Substitutions in an antibody Fv against a DUF551 domain-containing protein

The binder covered a largely hydrophobic set of strands, together with the neighboring loops, on a DUF551 domain-containing protein from Pseudomonadota. All structures and outcomes described here were computed, not measured.

Target sequence: MPSNSQLASEWRQEQGFNGRGGVVIVFQGEVQGWVNELRDPEHWLSGCVAIDEAGQQWQTIAGSENAGAFMWLPLGDPDKSEKKS

Starting Fv: VH: QVQLVQSGAEVKKPGSSVKVSCKASGYTFTDGFIHWVRQAPGQGLEWMGIIFPKHNYAYYNQRFKGRVTITADESTSTAYMELSSLRSEDTAVYYCARMDILTVILDYWGQGTLVTVSS VL: DIVMTQTPLSLSVTPGQPASISCRSSQSLKGINGIDRLHWYLQKPGQSPQLLIYKASNRFSGVPDRFSGSGSGTDFTLKISRVEAEDVGVYYCMQMKSHTATFGQGTKLEIK

In silico complex, binder last:
Amino acid sequence: MPSNSQLASEWRQEQGFNGRGGVVIVFQGEVQGWVNELRDPEHWLSGCVAIDEAGQQWQTIAGSENAGAFMWLPLGDPDKSEKKS
Amino acid sequence: QVQLVQSGAEVKKPGSSVKVSCKASGYTFTDGFIHWVRQAPGQGLEWMGIIFPKHNYAYYNQRFKGRVTITADESTSTAYMELSSLRSEDTAVYYCARMDILTVILDYWGQGTLVTVSS
Amino acid sequence: DIVMTQTPLSLSVTPGQPASISCRSSQSLKGINGIDRLHWYLQKPGQSPQLLIYKASNRFSGVPDRFSGSGSGTDFTLKISRVEAEDVGVYYCMQMKSHTATFGQGTKLEIK
């Protein structure tokens, strides 16, 4: 299965969004769209992943389906071997 | 039956550090957040920070300027708040409080831990 | 930073009479989902704070129906329809629009 970073990179190339900044939003292996900056977690269900061009990722967490997500949680590199203390 | 039990009172000298524990029970520890709030004698409540134990990510009130460290240990269902470079104005009762991950309501509080900073 | 301002800072109430406490925020507490992220707490003498009202108007479990919350956006009110002796303590509003929080200064309720 392609990673979220691979899905986001392929989507940017296919849609002409390379160099546009912002984040690509992925949910359950499907690209949901692109936004110019990370905001409004309650617009998204929990479990959405945002990926910027540098490969930094965030995940919506907490909240409920009716209220949307509570926050964008920063994630480390997809390989979490270098978690900062 | 959610319960947060905090460590006992402490007396500290200026310039030292304190680490307060908050042991959670009655719910799945990684299905919630832990907030830390303090209250100086005769004063109101001051929010210090929040941790999401599942990922051990913490966010802080900027007023503390890096003097606070909040951590969690999943294996013991315990959150910790460490305040360094203590000053007399850090004398306060320190509370932990739980926020449920689904409702996002801060609903249960620990009993509080008095930290006294004096020469 | 969102500043929370409570009025009055203190009130004395004859038992059985109503009480009203105002809380104002420096920014709207309403998310794009329409939910006001404003909550009310009571700290009784010698106790930890306890949740009374969440998301502006919802009573928490076990809270008597004489407590009600109202308001939206930047202006919020906690009302006690008939004050009882057990209601003494300090009332706080708290905002949590995102992952950070701010409390109001508190309102001390006393019985005359």
């Amino acid at each position: 299965m392609p990673s979220n970073s691979q899905l986001a990179s392929e989507w940017r190339q296919e849609q002409g969004f390379n160099g546009r900044g912002g984040v690509v939003i992925v949910f359950q292996g499907e690209v949901q769209g692109w936004v110019n900056e990370l905001r409004d977690p309650e617009h998204w269900l929990s479990g959405c992943v945002a990926i910027d061009e540098a490969g930094q990722q965030w995940q919506t967490i907490a909240g409920s389906e009716n209220a949307g997500a509570f926050m964008w949680l920063p994630l480390g590199d997809p390989d979490k071997s270098e978690k900062k203390s | 039956q959610v319960q947060l039990v905090q460590s006992g009172a402490e007396v500290k000298k200026p310039g030292s550090s304190v680490k307060v524990s908050c042991k959670a029970s009655g719910y799945t520890f990684t299905d919630g957040f832990i907030h830390w709030v303090r209250q100086a004698p005769g004063q109101g409540l001051e929010w210090m920070g929040i941790i999401f134990p599942k990922h051990n990510y913490a966010y802080y009130n900027q007023r503390f300027k890096g003097r606070v460290t909040i951590t969690a240990d999943e294996s013991t269902s315990t959150a910790y708040m460490e305040l360094s470079s203590l000053r007399s104005e850090d004398t306060a009762v320190y509370y932990c409080a739980r926020m449920d991950i689904l409702t996002v309501i801060l609903d249960y509080w620990g009993q509080g831990t008095l930290v006294t900073v004096s020469s | 930073d969102i500043v929370m301002t409570q009025t009055p800072l203190s009130l004395s109430v004859t038992p059985g009479q109503p009480a009203s406490i105002s809380c104002r925020s420096s920014q709207s507490l309403k998310g794009i989902n329409g939910i006001d992220r404003l909550h009310w707490y009571l700290q009784k003498p010698g106790q930890s704070p306890q949740l009374l009202i969440y998301k502006a108007s919802n009573r928490f479990s076990g809270v008597p129906d004489r407590f009600s919350g109202s308001g939206s956006g930047t202006d919020f009110t906690l009302k006690i329809s008939r004050v009882e002796a057990e209601d003494v303590g300090v009332y706080y509003c708290m905002q949590m629009k995102s992952h950070t929080a701010t409390f109001g200064q508190g309102t001390k309720l006393e019985i005359k």

Residues were numbered sequentially along each chain, not by an antibody convention. Those marked heavy or light belong to the binder, and all others to the target. Initially, the heavy chain lay over Ile61, Ala62, Phe70, Met71, Leu73 and Pro74, while the light chain reached the loops around Glu42 and Ala67 and also met Phe70 and Met71. Each variant was made from and compared with the template, the best design up to that point.

Heavy I101F, in CDR-H3, made predicted binding stronger. The isoleucine had rested on Ala62 and formed a backbone hydrogen bond with Gly63. Phenylalanine kept both and also reached Ile61, plausibly covering more hydrophobic surface. The pose shifted, bringing heavy Ile50 onto Phe70 and heavy Tyr57 onto Met71, while light Ile32 lost its Asp40 contact and its hydrogen bond to Glu42. This variant became the template.

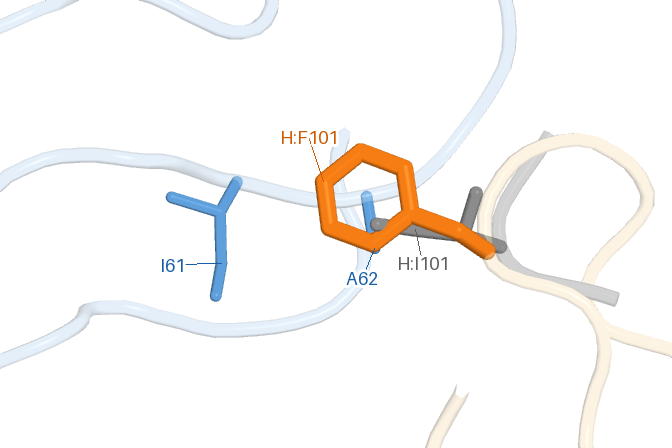
Heavy I101F beside Ile61 and Ala62, with the old side chain in gray, the new one in orange and target residues in blue. These views use one predicted model apiece and draw its polar contacts as dashes; the text follows the consensus of the predictions, so the two can differ.

With heavy F33D in CDR-H1 and heavy F52I in CDR-H2, the modelled association seemed to deteriorate sharply. Heavy Phe33 had covered Ile61, Ala62 and Met71, and heavy Phe52 had lain against Ile61. The variant could not be placed reliably, so its contacts were unknown. Burying a charged aspartate on this nonpolar patch would probably be costly, although the two substitutions were not tested separately.

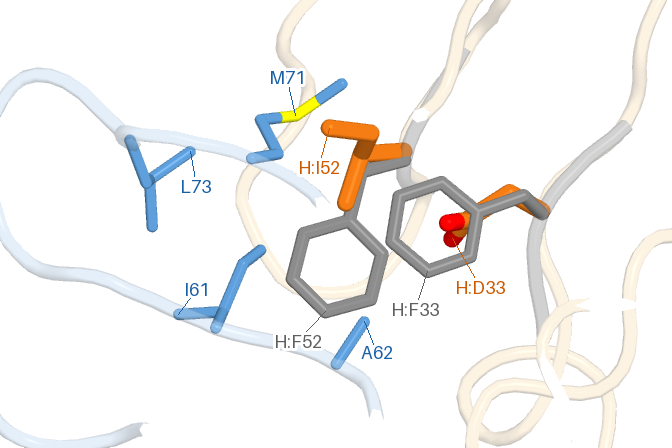
Heavy F33D and F52I, laid onto the template's pose, near Ile61, Ala62, Met71 and Leu73.

Light G31D, in CDR-L1, gave what was predicted to be a far poorer binder than the template. The glycine had only grazed Glu42, and no dependable pose emerged with aspartate. Charge repulsion or reduced loop flexibility may have mattered in this template, but the contacts did not establish a cause.

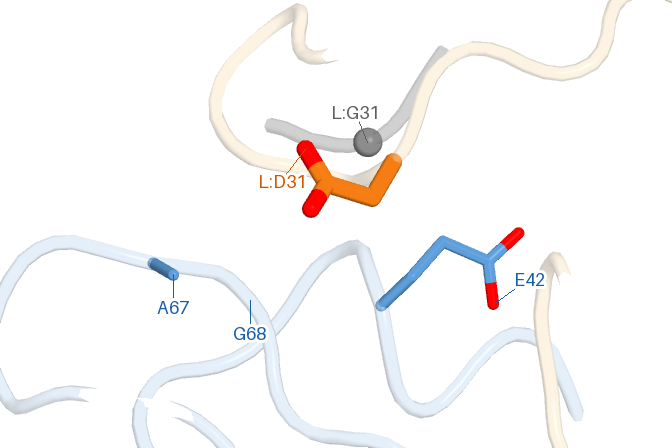
Light G31D, laid onto the template's pose, near Glu42, Ala67 and Gly68.

After heavy F52L and L102H, the computed affinity was about the same, and the template was kept. The smaller heavy Leu52 only brushed Ile61 and Leu73, and heavy Phe33 also slipped off Ile61. In CDR-H3, heavy His102 skimmed Gly63 and Ser64 without the backbone hydrogen bond that leucine had made to Ser64. The contacts did not explain why these losses were tolerated.

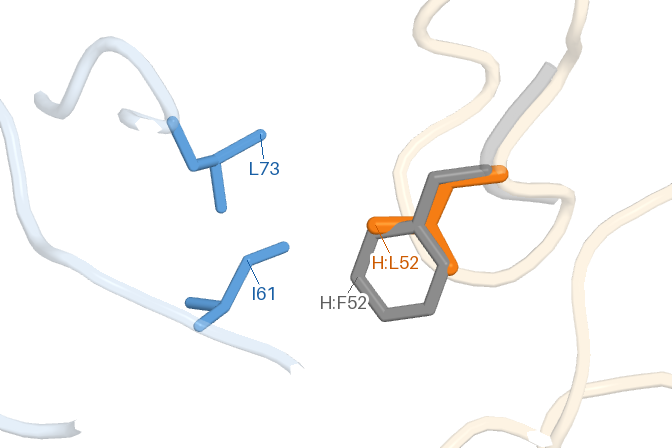
Heavy F52L beside Ile61 and Leu73.

Our calculations indicated that heavy F52Y together with light M96L favored complex formation. Heavy Tyr52 retained an aromatic ring against Ile61 and added Leu73, while light Leu96, in CDR-L3, sat on Phe70 as methionine had. Nearby, light Ser98 gained a hydrogen bond to Glu42, and light His99 gained contact with Pro41 and a hydrogen bond to the Trp72 backbone. A better-seated CDR-L3 may have contributed, but neither substitution could be credited alone. Both were carried forward.

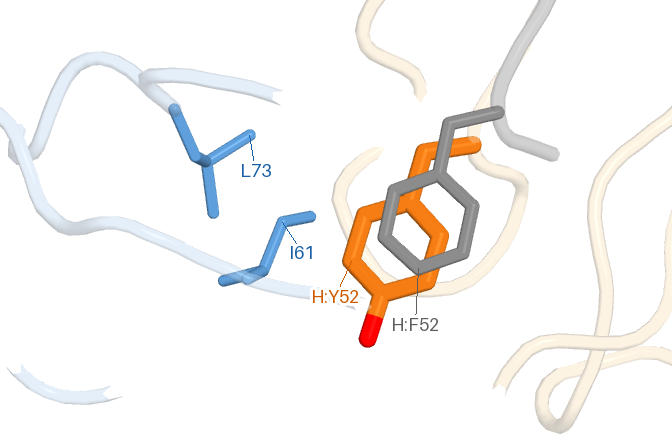
Heavy F52Y beside Ile61 and Leu73.

For predicted binding, the reversal heavy F101I was roughly neutral. Isoleucine gave up Ile61 but preserved the Ala62 contact and the Gly63 backbone bond, and heavy Val104 now reached Ala62, perhaps compensating. The ring's earlier advantage thus appeared to depend on the surrounding sequence. The template retained phenylalanine.

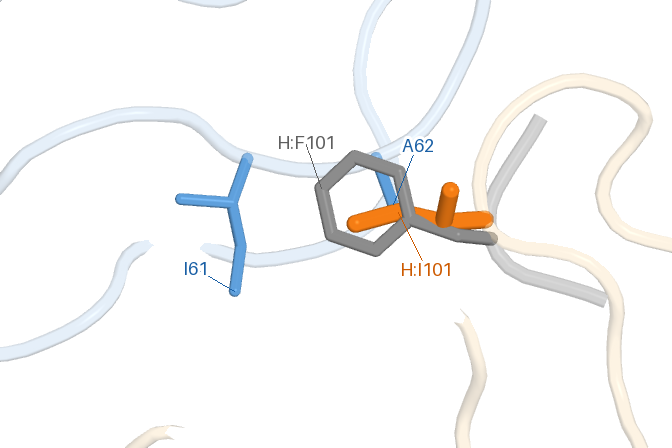
Heavy F101I beside Ile61 and Ala62.

Light N33H, in CDR-L1, made little difference to modelled binding and was not adopted. Asparagine had lain against Asn66 and hydrogen-bonded to its backbone, whereas histidine kept only the packing. That bond apparently added little, as can happen when water offers an equally good partner.

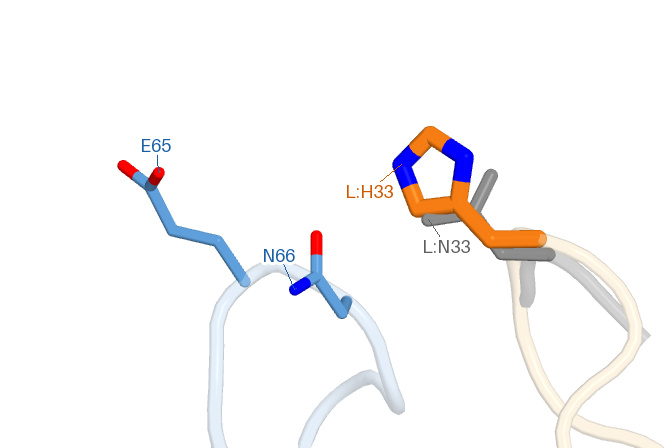
Light N33H beside Glu65 and Asn66.

With heavy H55V and light G31D, the predicted association seemed to improve, and both entered the template. In CDR-H2, heavy Val55 took over the histidine's contact with Leu73, giving that leucine a fully nonpolar neighbor. Light Asp31 rested against Glu42, which glycine had scarcely reached. Heavy Val104 gained Ala62, and light Ile35 left Ala67. Since light G31D alone had fared very poorly, either the valine outweighed it or the intervening substitutions had made it acceptable; no variant distinguished these possibilities.

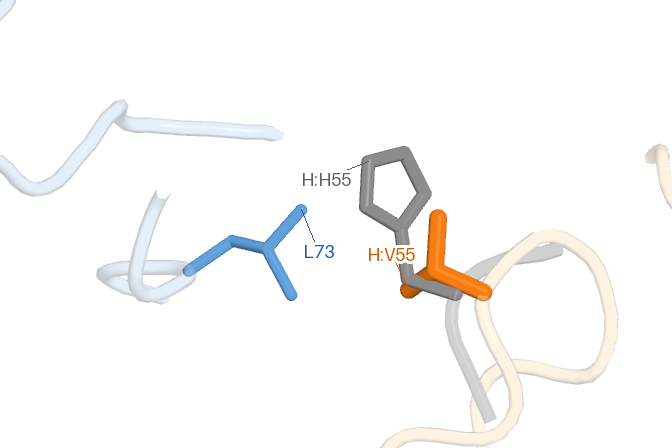
Heavy H55V beside Leu73.

Heavy Y59D in CDR-H2 with light S98W in CDR-L3 yielded a binder expected to be poorer than the template. Heavy Tyr59 had made only glancing contact with Lys84 and Ser85, and aspartate found no stable partner. Light Ser98 had fitted against Pro41 and hydrogen-bonded to Glu42, whereas the bulky tryptophan merely brushed Phe70. The pose shifted, setting the negative charge of light Asp31 close to that of Glu42. Despite some new packing, heavy Ile50 lost Met71, heavy Val104 lost Ala62, and heavy Leu102 lost its bond to Ser64.

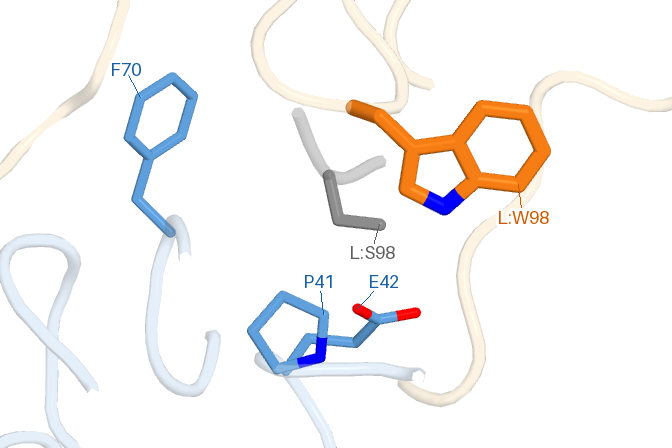
Light S98W with Pro41, Glu42 and Phe70.

After light K30T and S98F, the computed affinity was lower. Light Lys30, in CDR-L1, had only skimmed Glu42 and His43, and neither new residue held a lasting contact. The serine's interactions with Pro41 and Glu42 disappeared, and the pose shifted with the same heavy-chain losses and the same approach of like charges. This recurrence suggested that the aromatic residue at light position 98 was the common cause.

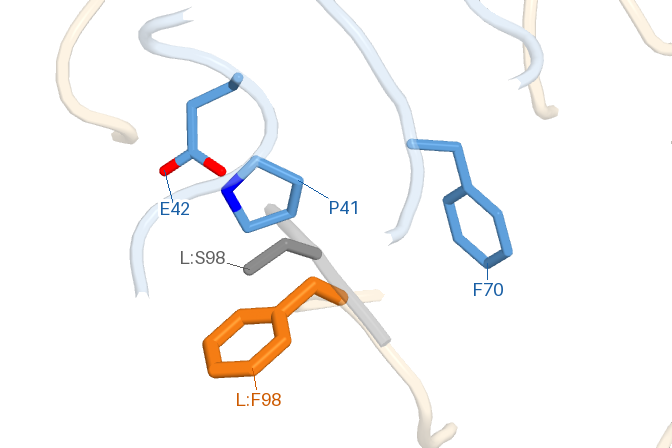
Light S98F with Pro41, Glu42 and Phe70.

Our calculations indicated that light K97S and T100N, both in CDR-L3, strongly disfavored complex formation. Light Lys97 had formed a salt bridge with Glu42, which the short, uncharged serine could not replace; it only grazed Phe70. Light Asn100 lost the threonine's faint contact with Phe70. As the pose moved, light Ser98 lost its bond to Glu42, and light His99 lost Pro41 and its backbone bond with Phe70. The missing salt bridge was the likelier cause, though it was not isolated.

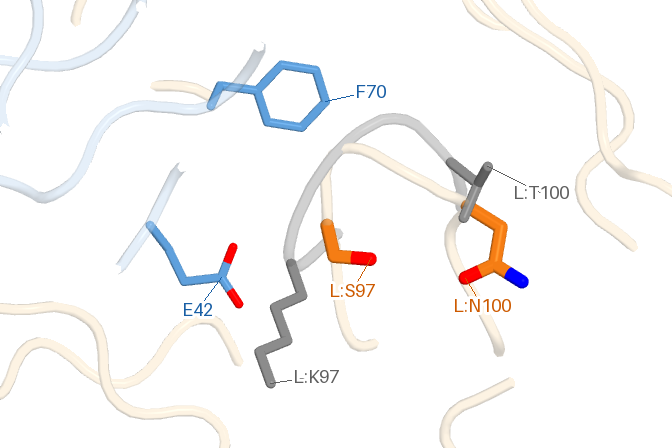
Light K97S and T100N with Glu42 and Phe70.

For modelled binding, light S98Y alone was detrimental. Although tyrosine also carries a hydroxyl, it replaced neither the Glu42 hydrogen bond nor the Pro41 contact. The pose shifted, with the same heavy-chain losses seen in the tryptophan and phenylalanine variants. A large ring here was therefore sufficient to disturb the interface, probably because the site suited a small polar side chain.

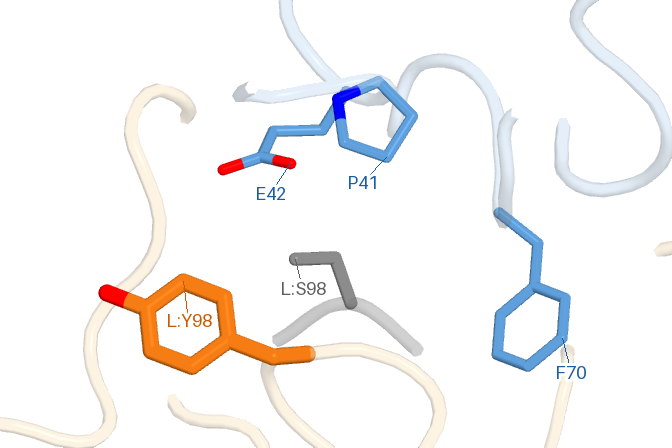
Light S98Y with Pro41, Glu42 and Phe70.

Light K97P and H99D made predicted binding weaker. Light His99 had contacted Pro41, Met71 and Trp72 and hydrogen-bonded to the backbones of Phe70 and Trp72. Neither new residue engaged the target steadily, and Glu42 lost both its salt bridge and its bond to light Ser98. Proline may also have constrained the loop unfavorably. New contacts between light Asp31 and Gly68 evidently did not compensate.

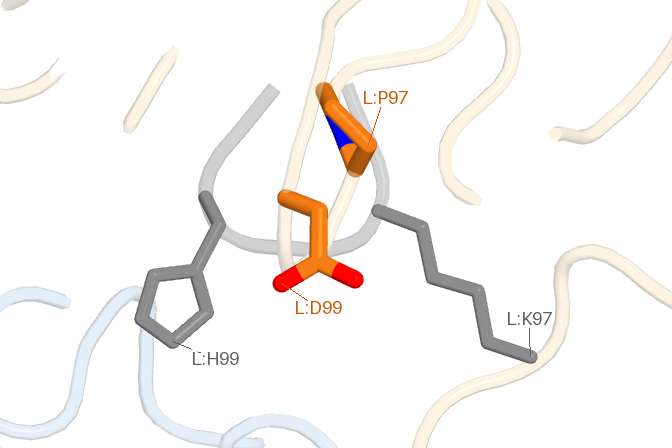
Light K97P and H99D, with the template laid onto the variant's pose and no target residue near enough to be drawn.

With heavy Y52F and light R37F, the computed association seemed to deteriorate greatly. Heavy Phe52 met Ile61 and Leu73 just as tyrosine had. In CDR-L1, however, light Arg37 had hydrogen-bonded to the backbones of Gly68 and Ala69, and phenylalanine, whose side chain has no donor, made no persistent contact. Light Asp31 also moved from Glu42 to Gly68. Losing the arginine probably accounted for most of the decline.

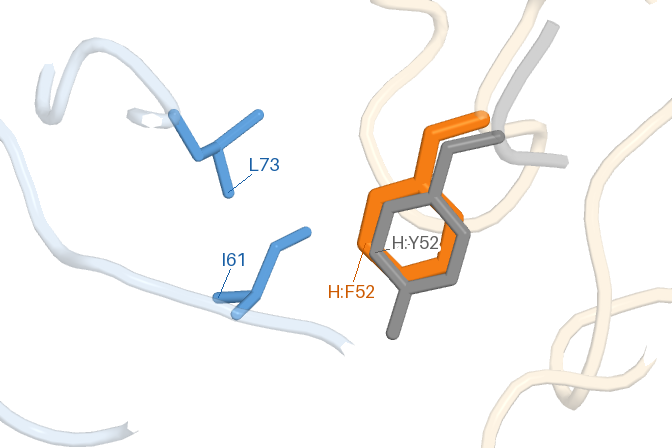
Heavy Y52F beside Ile61 and Leu73.

Light I32V and R37Q produced what was predicted to be a poorer binder than the template. Light Ile32 had touched His43 and shared a backbone hydrogen bond with Glu42, whereas valine simply leaned on Glu42. Light Gln37 did not maintain the bonds to Gly68 and Ala69, suggesting that polarity was insufficient without arginine's reach or charge. Heavy Ile50 and light His99 also lost Met71, and the latter lost its bond to Trp72.

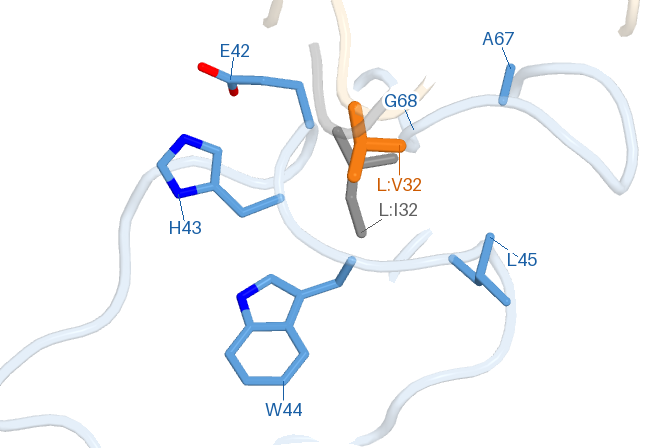
Light I32V with Glu42, His43, Trp44, Leu45, Ala67 and Gly68.

The best design overall carried heavy F52Y, H55V and I101F with light G31D and M96L. Its predicted binding was far better than that of the starting Fv, and its interface was modelled with moderate confidence.

Final Fv: VH: QVQLVQSGAEVKKPGSSVKVSCKASGYTFTDGFIHWVRQAPGQGLEWMGIIYPKVNYAYYNQRFKGRVTITADESTSTAYMELSSLRSEDTAVYYCARMDFLTVILDYWGQGTLVTVSS VL: DIVMTQTPLSLSVTPGQPASISCRSSQSLKDINGIDRLHWYLQKPGQSPQLLIYKASNRFSGVPDRFSGSGSGTDFTLKISRVEAEDVGVYYCMQLKSHTATFGQGTKLEIK

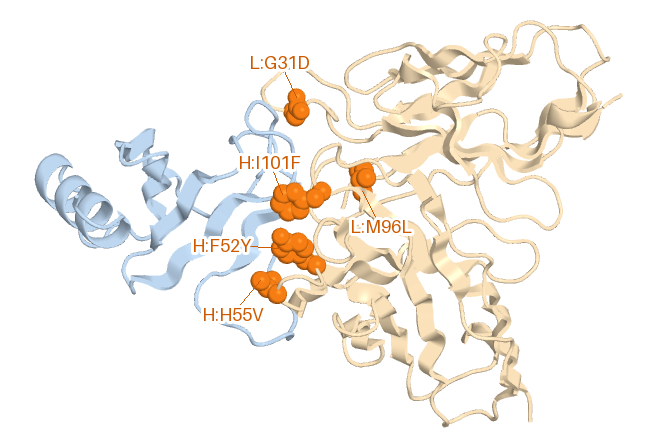
The final complex, with the target in pale blue, the binder in pale orange and side chains that differ from the start as orange spheres.

Overall, the predictions favored nonpolar cover for Ile61, Ala62, Phe70, Met71 and Leu73, supplied by aromatic residues at heavy positions 33, 52, 57 and 101 and aliphatic ones at heavy 50, 55, 99 and 104 and light 96. Leucine at heavy 52 and isoleucine at heavy 101 were each tolerated in one template. At the target's loops and exposed backbone, they favored specific polar partners: a long donor at light 37 (arginine), a positive charge at light 97 (lysine) and a small hydroxyl at light 98 (serine) for Glu42, and histidine at light 99. They disfavored aromatic residues at light 98 and the variants that placed aspartate at heavy 33 or light 99 or removed light Arg37 or Lys97. Aspartate at light 31 was acceptable only alongside other substitutions.